Interviewer: This site on a Burkholderiaceae signal peptidase mixes exposed strands with small, aromatic and charged side chains. How does a binder cover the nonpolar surface while satisfying the polar groups around it?

The target sequence: MKKACVLGAFAAVVLTQAGCATQVKSLPLAATGGQSRGDVRVYFGNQDHPAVKSHVGEVSYSVRIARKVASPEDACHQALAEAVRKLRDAARERNANAVVDVSTRFHSNETSSSTDFTCGVSPSAAALAVRGQLVVLEGN

The starting 87-residue minibinder: MAEAIERFLDEVEGLSADEKFWAAWDFDDEYHGQFSARTIDAFVNAFLPENSDDDIVVEFEPNDSPEEEAEAEAAYREALRRLRARQ

Here is the predicted structure of the unmutated complex.
């Protein structure tokens, strides 16, 4: 069950006391490996993509990365990169050439955005979940 | 640690893989000041095994001291023992 922390409203002021240290971040995709290029194209939110020739299925993955040495933003980008790698692997395994309508989520906070992704961080870790539709796009 | 693990396992019984993943995050958030990060990560790694529908990735960094490593290993083994007892 959720802790007594104030949801989504916790300011950048860091308390020295133990307790709720989770910060939910919205970070730009341009600083990540979440590109639409490569052997499997990945499209976040409503990013434009070619027409869908066939729908293969929906997949989702959750990723937790320890962040002992990485900044919060770096840990989030690592988590996104790993999540995207899992999406691409799933597409290859099921003979899809793309993943579309990709959204990111931390707990119940989901983002379906063409420019940003959602990630949660604490002193010990970063985490996010991704969801996407495996498809075969025309023109690949 | 045994009491925290047992209470957690009772709380997550019957939850979906996704719900268990986030419950493990909440466990980390609740106990990060009581147990070392390595010990909590060892427990979370034992609790979040691979499942057929979702892949969950837990990455560890090397333990910085032999004592912390031993405590983390003990927590990992205790978690597995309790999980098997519930199966």
């Amino acid at each position: 069950m959720k802790k007594a922390c104030v949801l989504g409203a916790f300011a950048a002021v860091v308390l020295t006391q133990a307790g709720c240290a989770t910060q939910v971040k919205s970070l730009p995709l341009a600083a990540t490996g979440g590109q639409s290029r490569g052997d499997v194209r990945v499209y976040f939110g409503n990013q434009d993509h070619p027409a869908v020739k066939s729908h293969v299925g929906e997949v989702s993955y959750s990723v937790r990365i320890a962040r002992k040495v990485a900044s919060p933003e770096d840990a989030c980008h690592q988590a996104l990169a790993e999540a995207v790698r899992k999406l691409r692997d799933a597409a290859r395994e099921r003979n899809a050439n793309a993943v579309v309508d990709v959204s990111t989520r931390f707990h119940s906070n989901e983002t379906s955005s063409s420019t940003d992704f959602t990630c949660g961080v604490s002193p010990s870790a970063a985490a996010l979940a991704v969801r996407g539709q495996l498809v075969v796009l025309e023109g690949n | 640690m045994a009491e925290a693990i047992e209470r957690f396992l009772d709380e997550v019984e019957g939850l979906s893989a996704d719900e268990k993943f986030w419950a493990a995050w909440d466990f980390d958030d609740e106990y990060h000041g009581q147990f070392s990060a390595r010990t909590i990560d060892a427990f979370v790694n034992a609790f979040l095994p691979e499942n057929s529908d979702d892949d969950i990735v837990v990455e560890f960094e090397p333990n910085d001291s032999p004592e912390e490593e031993a405590e983390a290993e003990a927590a990992y083994r205790e978690a597995l023992r309790r999980l098997r007892a519930r199966q």

Designer: All structures and outcomes here are computed, and none of these binders has been made or measured. The starting binder lays its second helix across the site. Its Phe21, Trp22 and Trp25 face the target's strands, while its Asp18 and Asp28 pair with the target's Arg105 and Arg64, respectively. Each variant is compared with the baseline, the best design up to that point.

Interviewer: What does D18E/E59R do?

Designer: The predicted effect is positive, and this becomes the baseline. In helix 2, Glu18 keeps the salt bridge to the target's Arg105. On the binder's strand, Glu59 had no steady contact, whereas Arg59 pairs with the target's Glu82, rests against Ile65 and makes backbone hydrogen bonds with Arg64 and Ala66, despite a like charge nearby at Arg85. The pose shifts, and binder Asp55 and Val57 form backbone bonds with target Ser62. This strand pairing plausibly helps, though neither substitution is isolated.

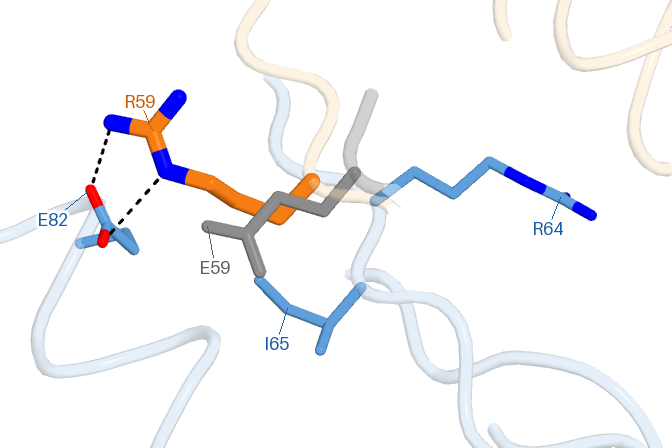
E59R with target Arg64, Ile65 and Glu82; in close-ups the old side chain is gray, the new one orange and target residues blue. In every panel, a dashed line is a polar contact in that particular model; some don't hold up in repeat predictions, and the text doesn't count them.

Interviewer: And D26N/I56L?

Designer: It has a large negative predicted effect, with no reliable placement of the binder. Asp26 in helix 2 had a hydrogen bond to the target's His107, while Ile56 on the strand only grazed the target's Ser62. The loss of charge or the altered branching could matter, but there is no dependable structure to tell us.

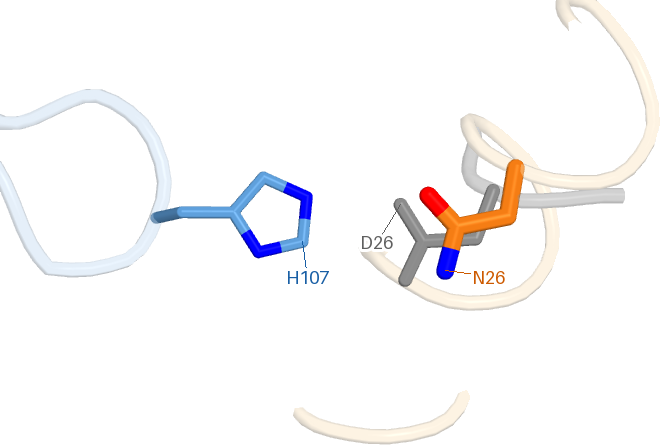
D26N beside target His107.

Interviewer: How does F21M/W22H fare?

Designer: The prediction is strongly negative, and the binder finds no convincing pose. Its Phe21 lay against the target's Ser62, Val63, Arg64 and Ala127, and its Trp22 against Phe106, His107, Ala127 and Leu128. Flexible methionine and smaller, more polar histidine probably cannot replace those broad ring surfaces.

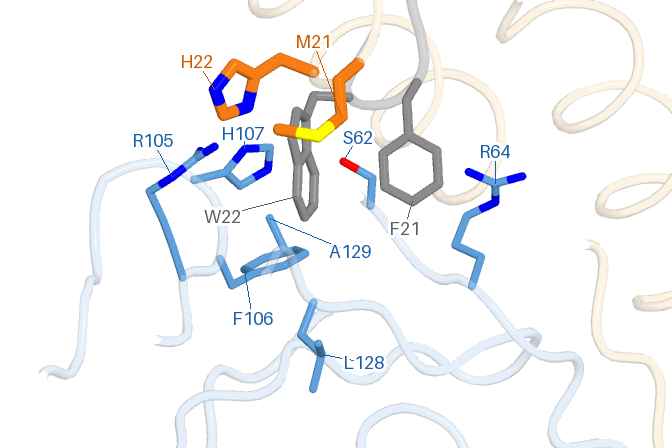
F21M/W22H among target Ser62, Arg64, Phe106, His107 and Leu128.

Interviewer: What about F21Q/D28M?

Designer: The predicted effect is sharply negative, leaving the binding mode unresolved. Glutamine puts a polar amide in place of the binder's Phe21 ring. Methionine removes the Asp28 carboxylate, which made a salt bridge to the target's Arg64 and a hydrogen bond to its Ser124. Either loss could be responsible.

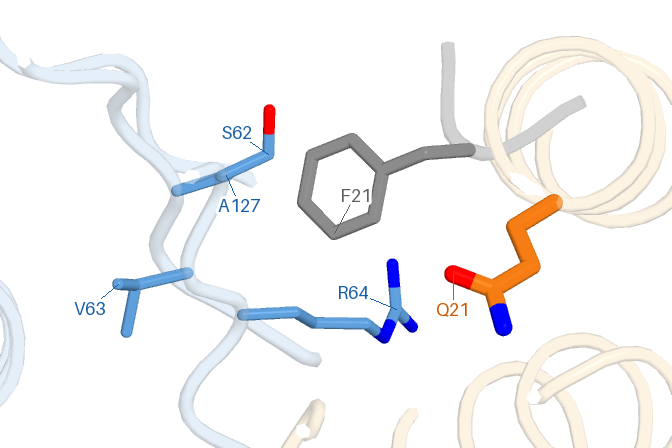
F21Q, overlaid on the earlier pose, with target Ser62, Val63, Arg64 and Ala127.

Interviewer: What happens with E18K/R59W?

Designer: This one is negative in the predictions. Binder Lys18 has no steady contact where glutamate paired with the target's Arg105. Binder Trp59 still touches target Ile65 and bonds to the Ala66 backbone, but gives up the Glu82 salt bridge and the Arg64 backbone bond. Losing both charge pairs is the likely cost.

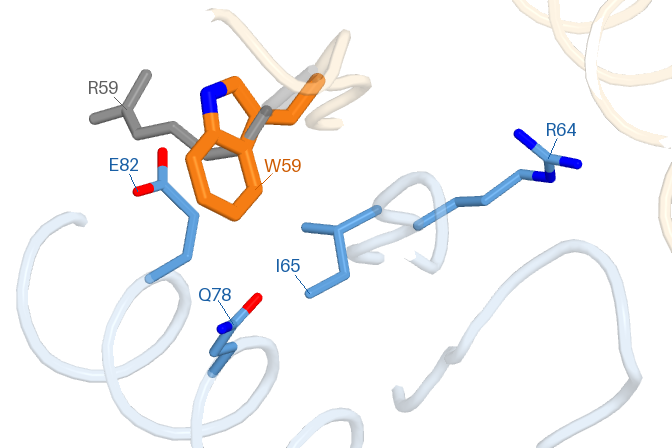
R59W with target Arg64, Ile65, Gln78 and Glu82.

Interviewer: Suppose we take W22F/W25F.

Designer: The computed effect is negative, and large. Binder Phe22 keeps the target's Phe106 and His107, but trades Ala127 and Leu128 for Ala129. Binder Phe25 still covers target Phe106, Gly120 to Ser122 and Ala125 to Ala127, but loses Thr22, having no indole NH to donate a hydrogen bond. The binder's Asp29 and Arg59 also each lose a bond to the target's backbone. The smaller rings seem to fill this surface less well.

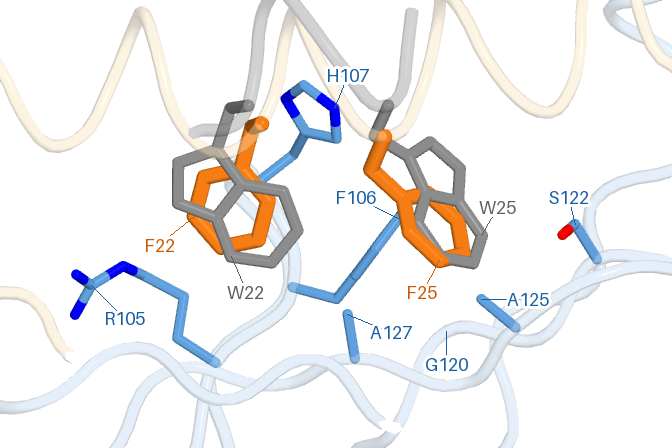
W22F/W25F with target Phe106, His107, Gly120, Ser122, Ala125 and Ala127.

Interviewer: And E18R/W25F?

Designer: Its predicted effect is plainly negative. Binder Arg18 hydrogen-bonds to the target's Ser60 in place of the Arg105 salt bridge. Phe25 retains most of the tryptophan's packing, but loses target Gly120 and the hydrogen bond to Thr22. The drop is milder than with W22F/W25F, which suggests that W22F contributed to that larger one.

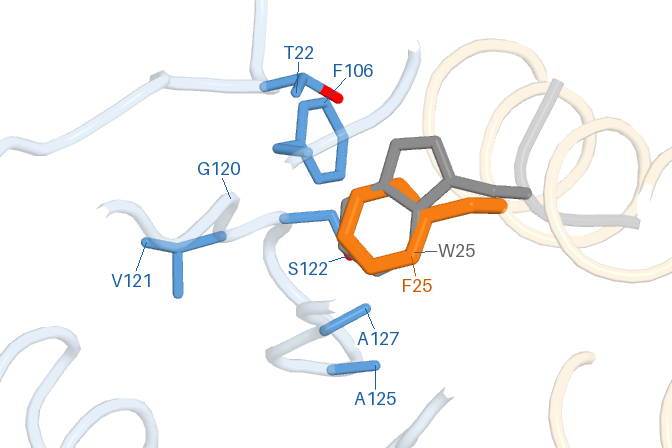
W25F with target Thr22, Phe106, Gly120, Ser122 and Ala127.

Interviewer: Where does W22H/D41G land?

Designer: Far on the negative side, with no trustworthy complex predicted. Histidine offers less nonpolar surface than Trp22 to the target's Phe106 and Leu128. Glycine removes the hydrogen bond from binder Asp41 to target Ser124 and may loosen helix 3. Both variants with His22 lack a clear pose, though each carries another substitution.

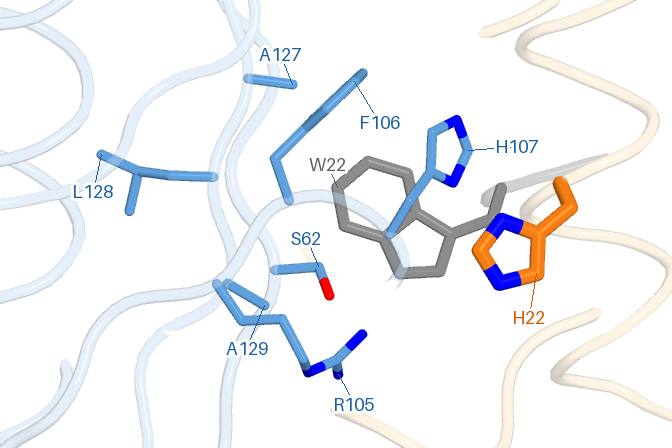
W22H with target Phe106, His107, Ala127 and Leu128.

Interviewer: What comes of H32R/Q34N?

Designer: A large positive effect is predicted, so both helix 2 substitutions join the baseline. Arg32 lies against the target's Ala21 and Pro123, as histidine did, and neither glutamine nor asparagine at 34 makes steady contact. The binder even loses the bond from its Asp29 to the target's Ala21 backbone, and the salt bridge from its Glu68 to target Lys68. The contacts do not explain the gain.

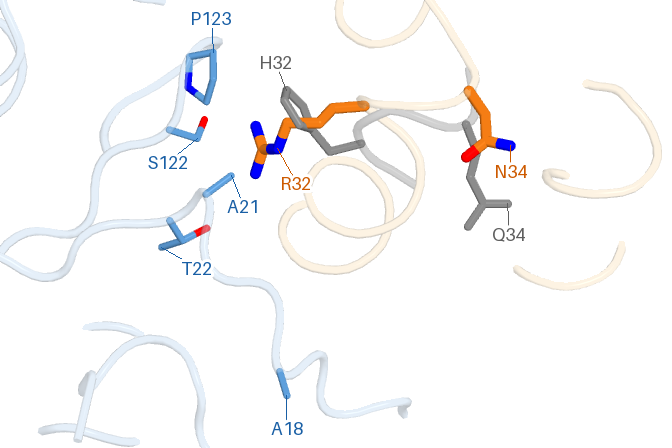
H32R/Q34N with target Ala18, Ala21, Thr22, Ser122 and Pro123.

Interviewer: How about W22F/A23Y?

Designer: The predicted effect is heavily negative. Binder Phe22 again reaches the target's Ala129 instead of Ala127 and Leu128, while neighboring Tyr23, like the alanine before it, finds no lasting partner. New hydrogen bonds from binder Asp54 to target Lys86, and binder Glu61 to target Val69, do not compensate. The recurring pattern suggests that position 22 needs tryptophan's full ring system.

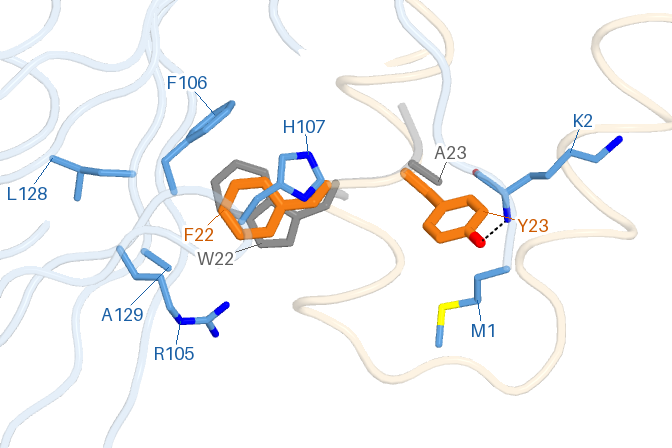
W22F/A23Y with target Arg105, Phe106, His107, Leu128 and Ala129.

Interviewer: What does D41A/L48Y do?

Designer: Its modelled effect is strongly negative. In helix 3, Asp41 only brushed the target's Arg64, Lys68 and Ser124, and Leu48 brushed Arg64. Ala41 skims target Ala66, and Tyr48 has no steady contact. Binder Glu61 swaps packing on target Ala66 for bonds to the Val69 and Ala70 backbone. These modest changes explain little, so lost charge attraction or disturbed packing within the binder are only guesses.

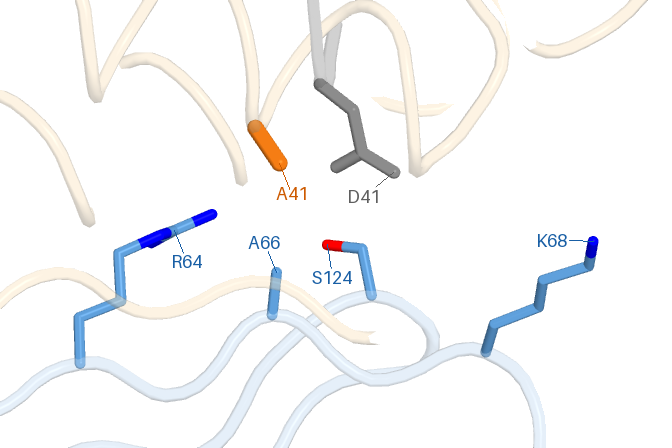
D41A with target Arg64, Ala66, Lys68 and Ser124.

Interviewer: And D55N/F60P?

Designer: The prediction comes out negative. In the loops flanking the binder's strand, Asn55 keeps the backbone bond to target Ser62 and adds contact with Tyr61, while Pro60 grazes target Ala66 as phenylalanine did. Binder Glu68 regains its salt bridge, but Glu61 comes off the target's Ala66. Proline may constrain the backbone awkwardly, though that is not isolated.

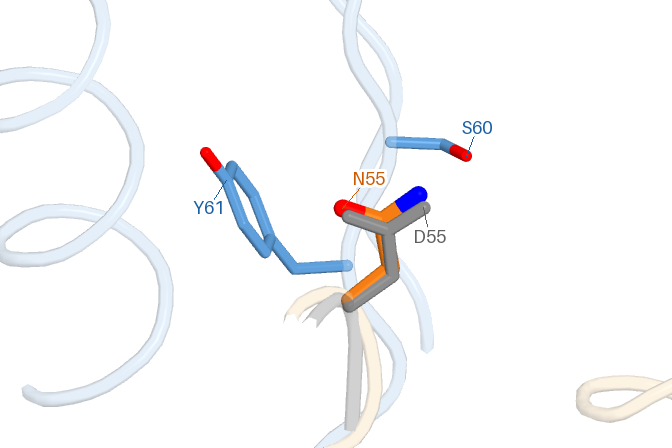
D55N beside target Ser60 and Tyr61.

Interviewer: What is the result of A23K/N63V?

Designer: The predicted effect is about neutral, and the baseline stays. Binder position 23 has no steady contact with either side chain, and loop residue Val63 gives up only asparagine's glancing touch on target Lys68. Both apparently contribute little to the interface.

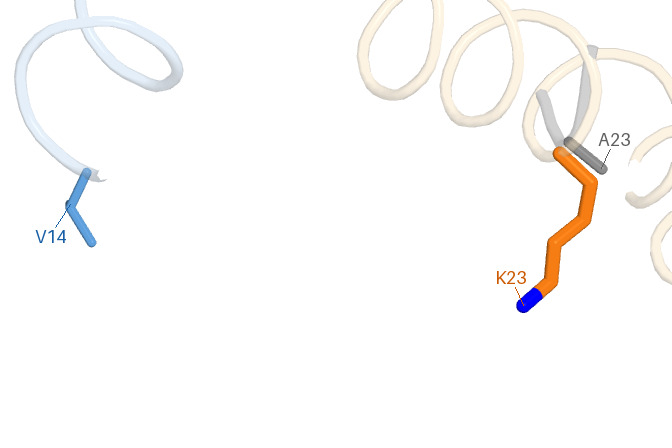
A23K with target Val14.

Interviewer: How does F21Q/V44E compare?

Designer: It is predicted to be very negative, with no well-defined pose. The binder's Phe21 and helix 3 Val44 both pressed against the target's Arg64. Glutamate could in principle pair with that arginine, but I infer that its long side chain is better served here by nonpolar neighbors.

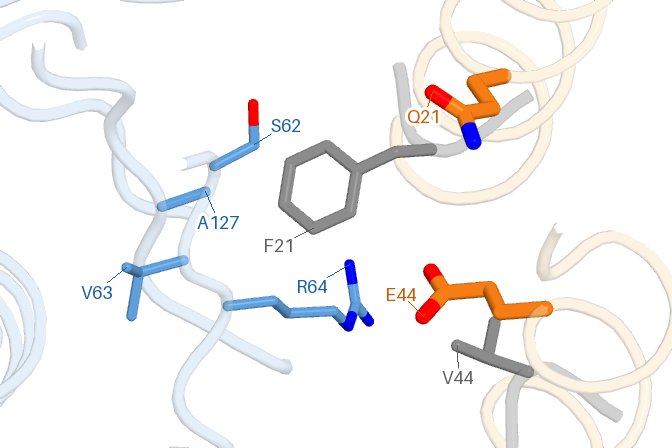
F21Q/V44E, superposed on the earlier pose, with target Ser62, Val63, Arg64 and Ala127.

Interviewer: And F21W/D55F?

Designer: A large negative effect emerges from the prediction. Binder Trp21 keeps the target's Ser62 to Arg64 but loses Ala127, and Trp22 comes away from Ala127 and Leu128. The pose shifts, with the backbone bonds to target Ser62 passing from binder residues 55 and 57 to 54 and 56, and Phe55 merely resting against that serine. Either bulky ring could have pushed the strand out of register.

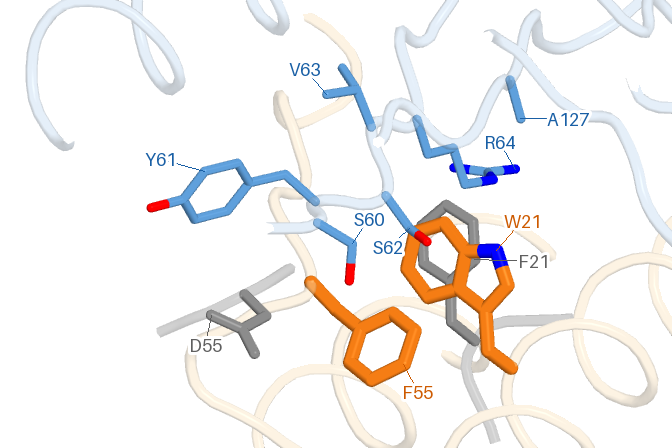
F21W/D55F with target Tyr61, Ser62, Val63, Arg64 and Ala127.

Interviewer: What about D54Q/R59S?

Designer: The predicted effect is negative. Loop residue 54 touches the target's Tyr61 and Lys86 only lightly, before and after. Binder Ser59 preserves the backbone bonds and the contact with target Ile65, but loses Glu82. Together with the Trp59 variant, this suggests that arginine's charge and reach add something beyond strand pairing.

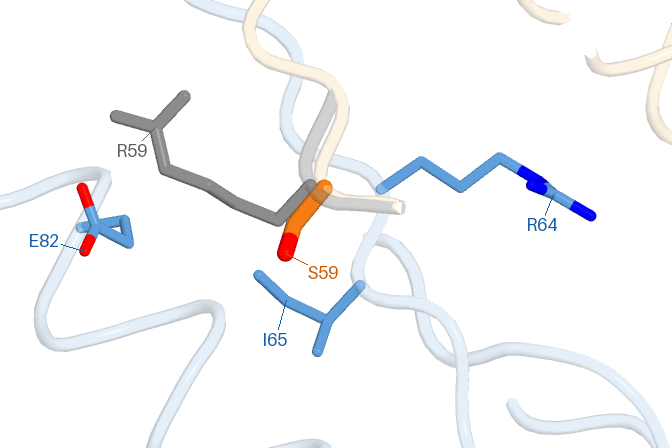
R59S with target Arg64, Ile65 and Glu82.

Interviewer: Which design is best overall?

Designer: The one carrying D18E/H32R/Q34N/E59R, whose predicted effect relative to the start is strongly positive, with a confidently modelled interface.

Its sequence: MAEAIERFLDEVEGLSAEEKFWAAWDFDDEYRGNFSARTIDAFVNAFLPENSDDDIVVRFEPNDSPEEEAEAEAAYREALRRLRARQ

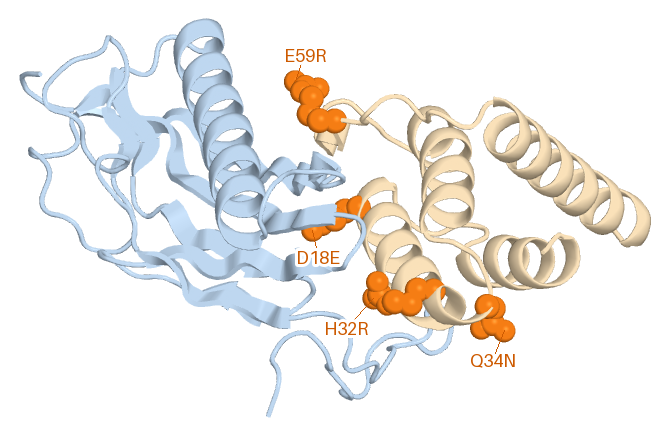
The final complex, with the target pale blue, the binder pale orange and side chains that differ from the start as orange spheres.

Interviewer: So what does this target want from a binder?

Designer: The predictions favor an aromatic helix face: Phe21 against the target's Ser62 to Arg64, Trp22 over its Phe106, His107 and Leu128, and Trp25 covering its small residues while hydrogen-bonding to Thr22. Around that core, they favor acids at binder positions 18, 26 and 28, facing target Arg105, His107 and Arg64, and nonpolar Val44 beside Arg64. The binder's strand should pair with the target's backbone from Ser62 to Ala66, with Arg59 reaching Glu82. Arg32 and Asn34 are favored together, for unclear reasons.

Because substitutions came in pairs, each preference is an inference. Still, the predictions argue against resizing the core rings or making them polar, placing a positive charge at 18, removing arginine at 59, and disturbing helix 3 or the loops flanking the strand.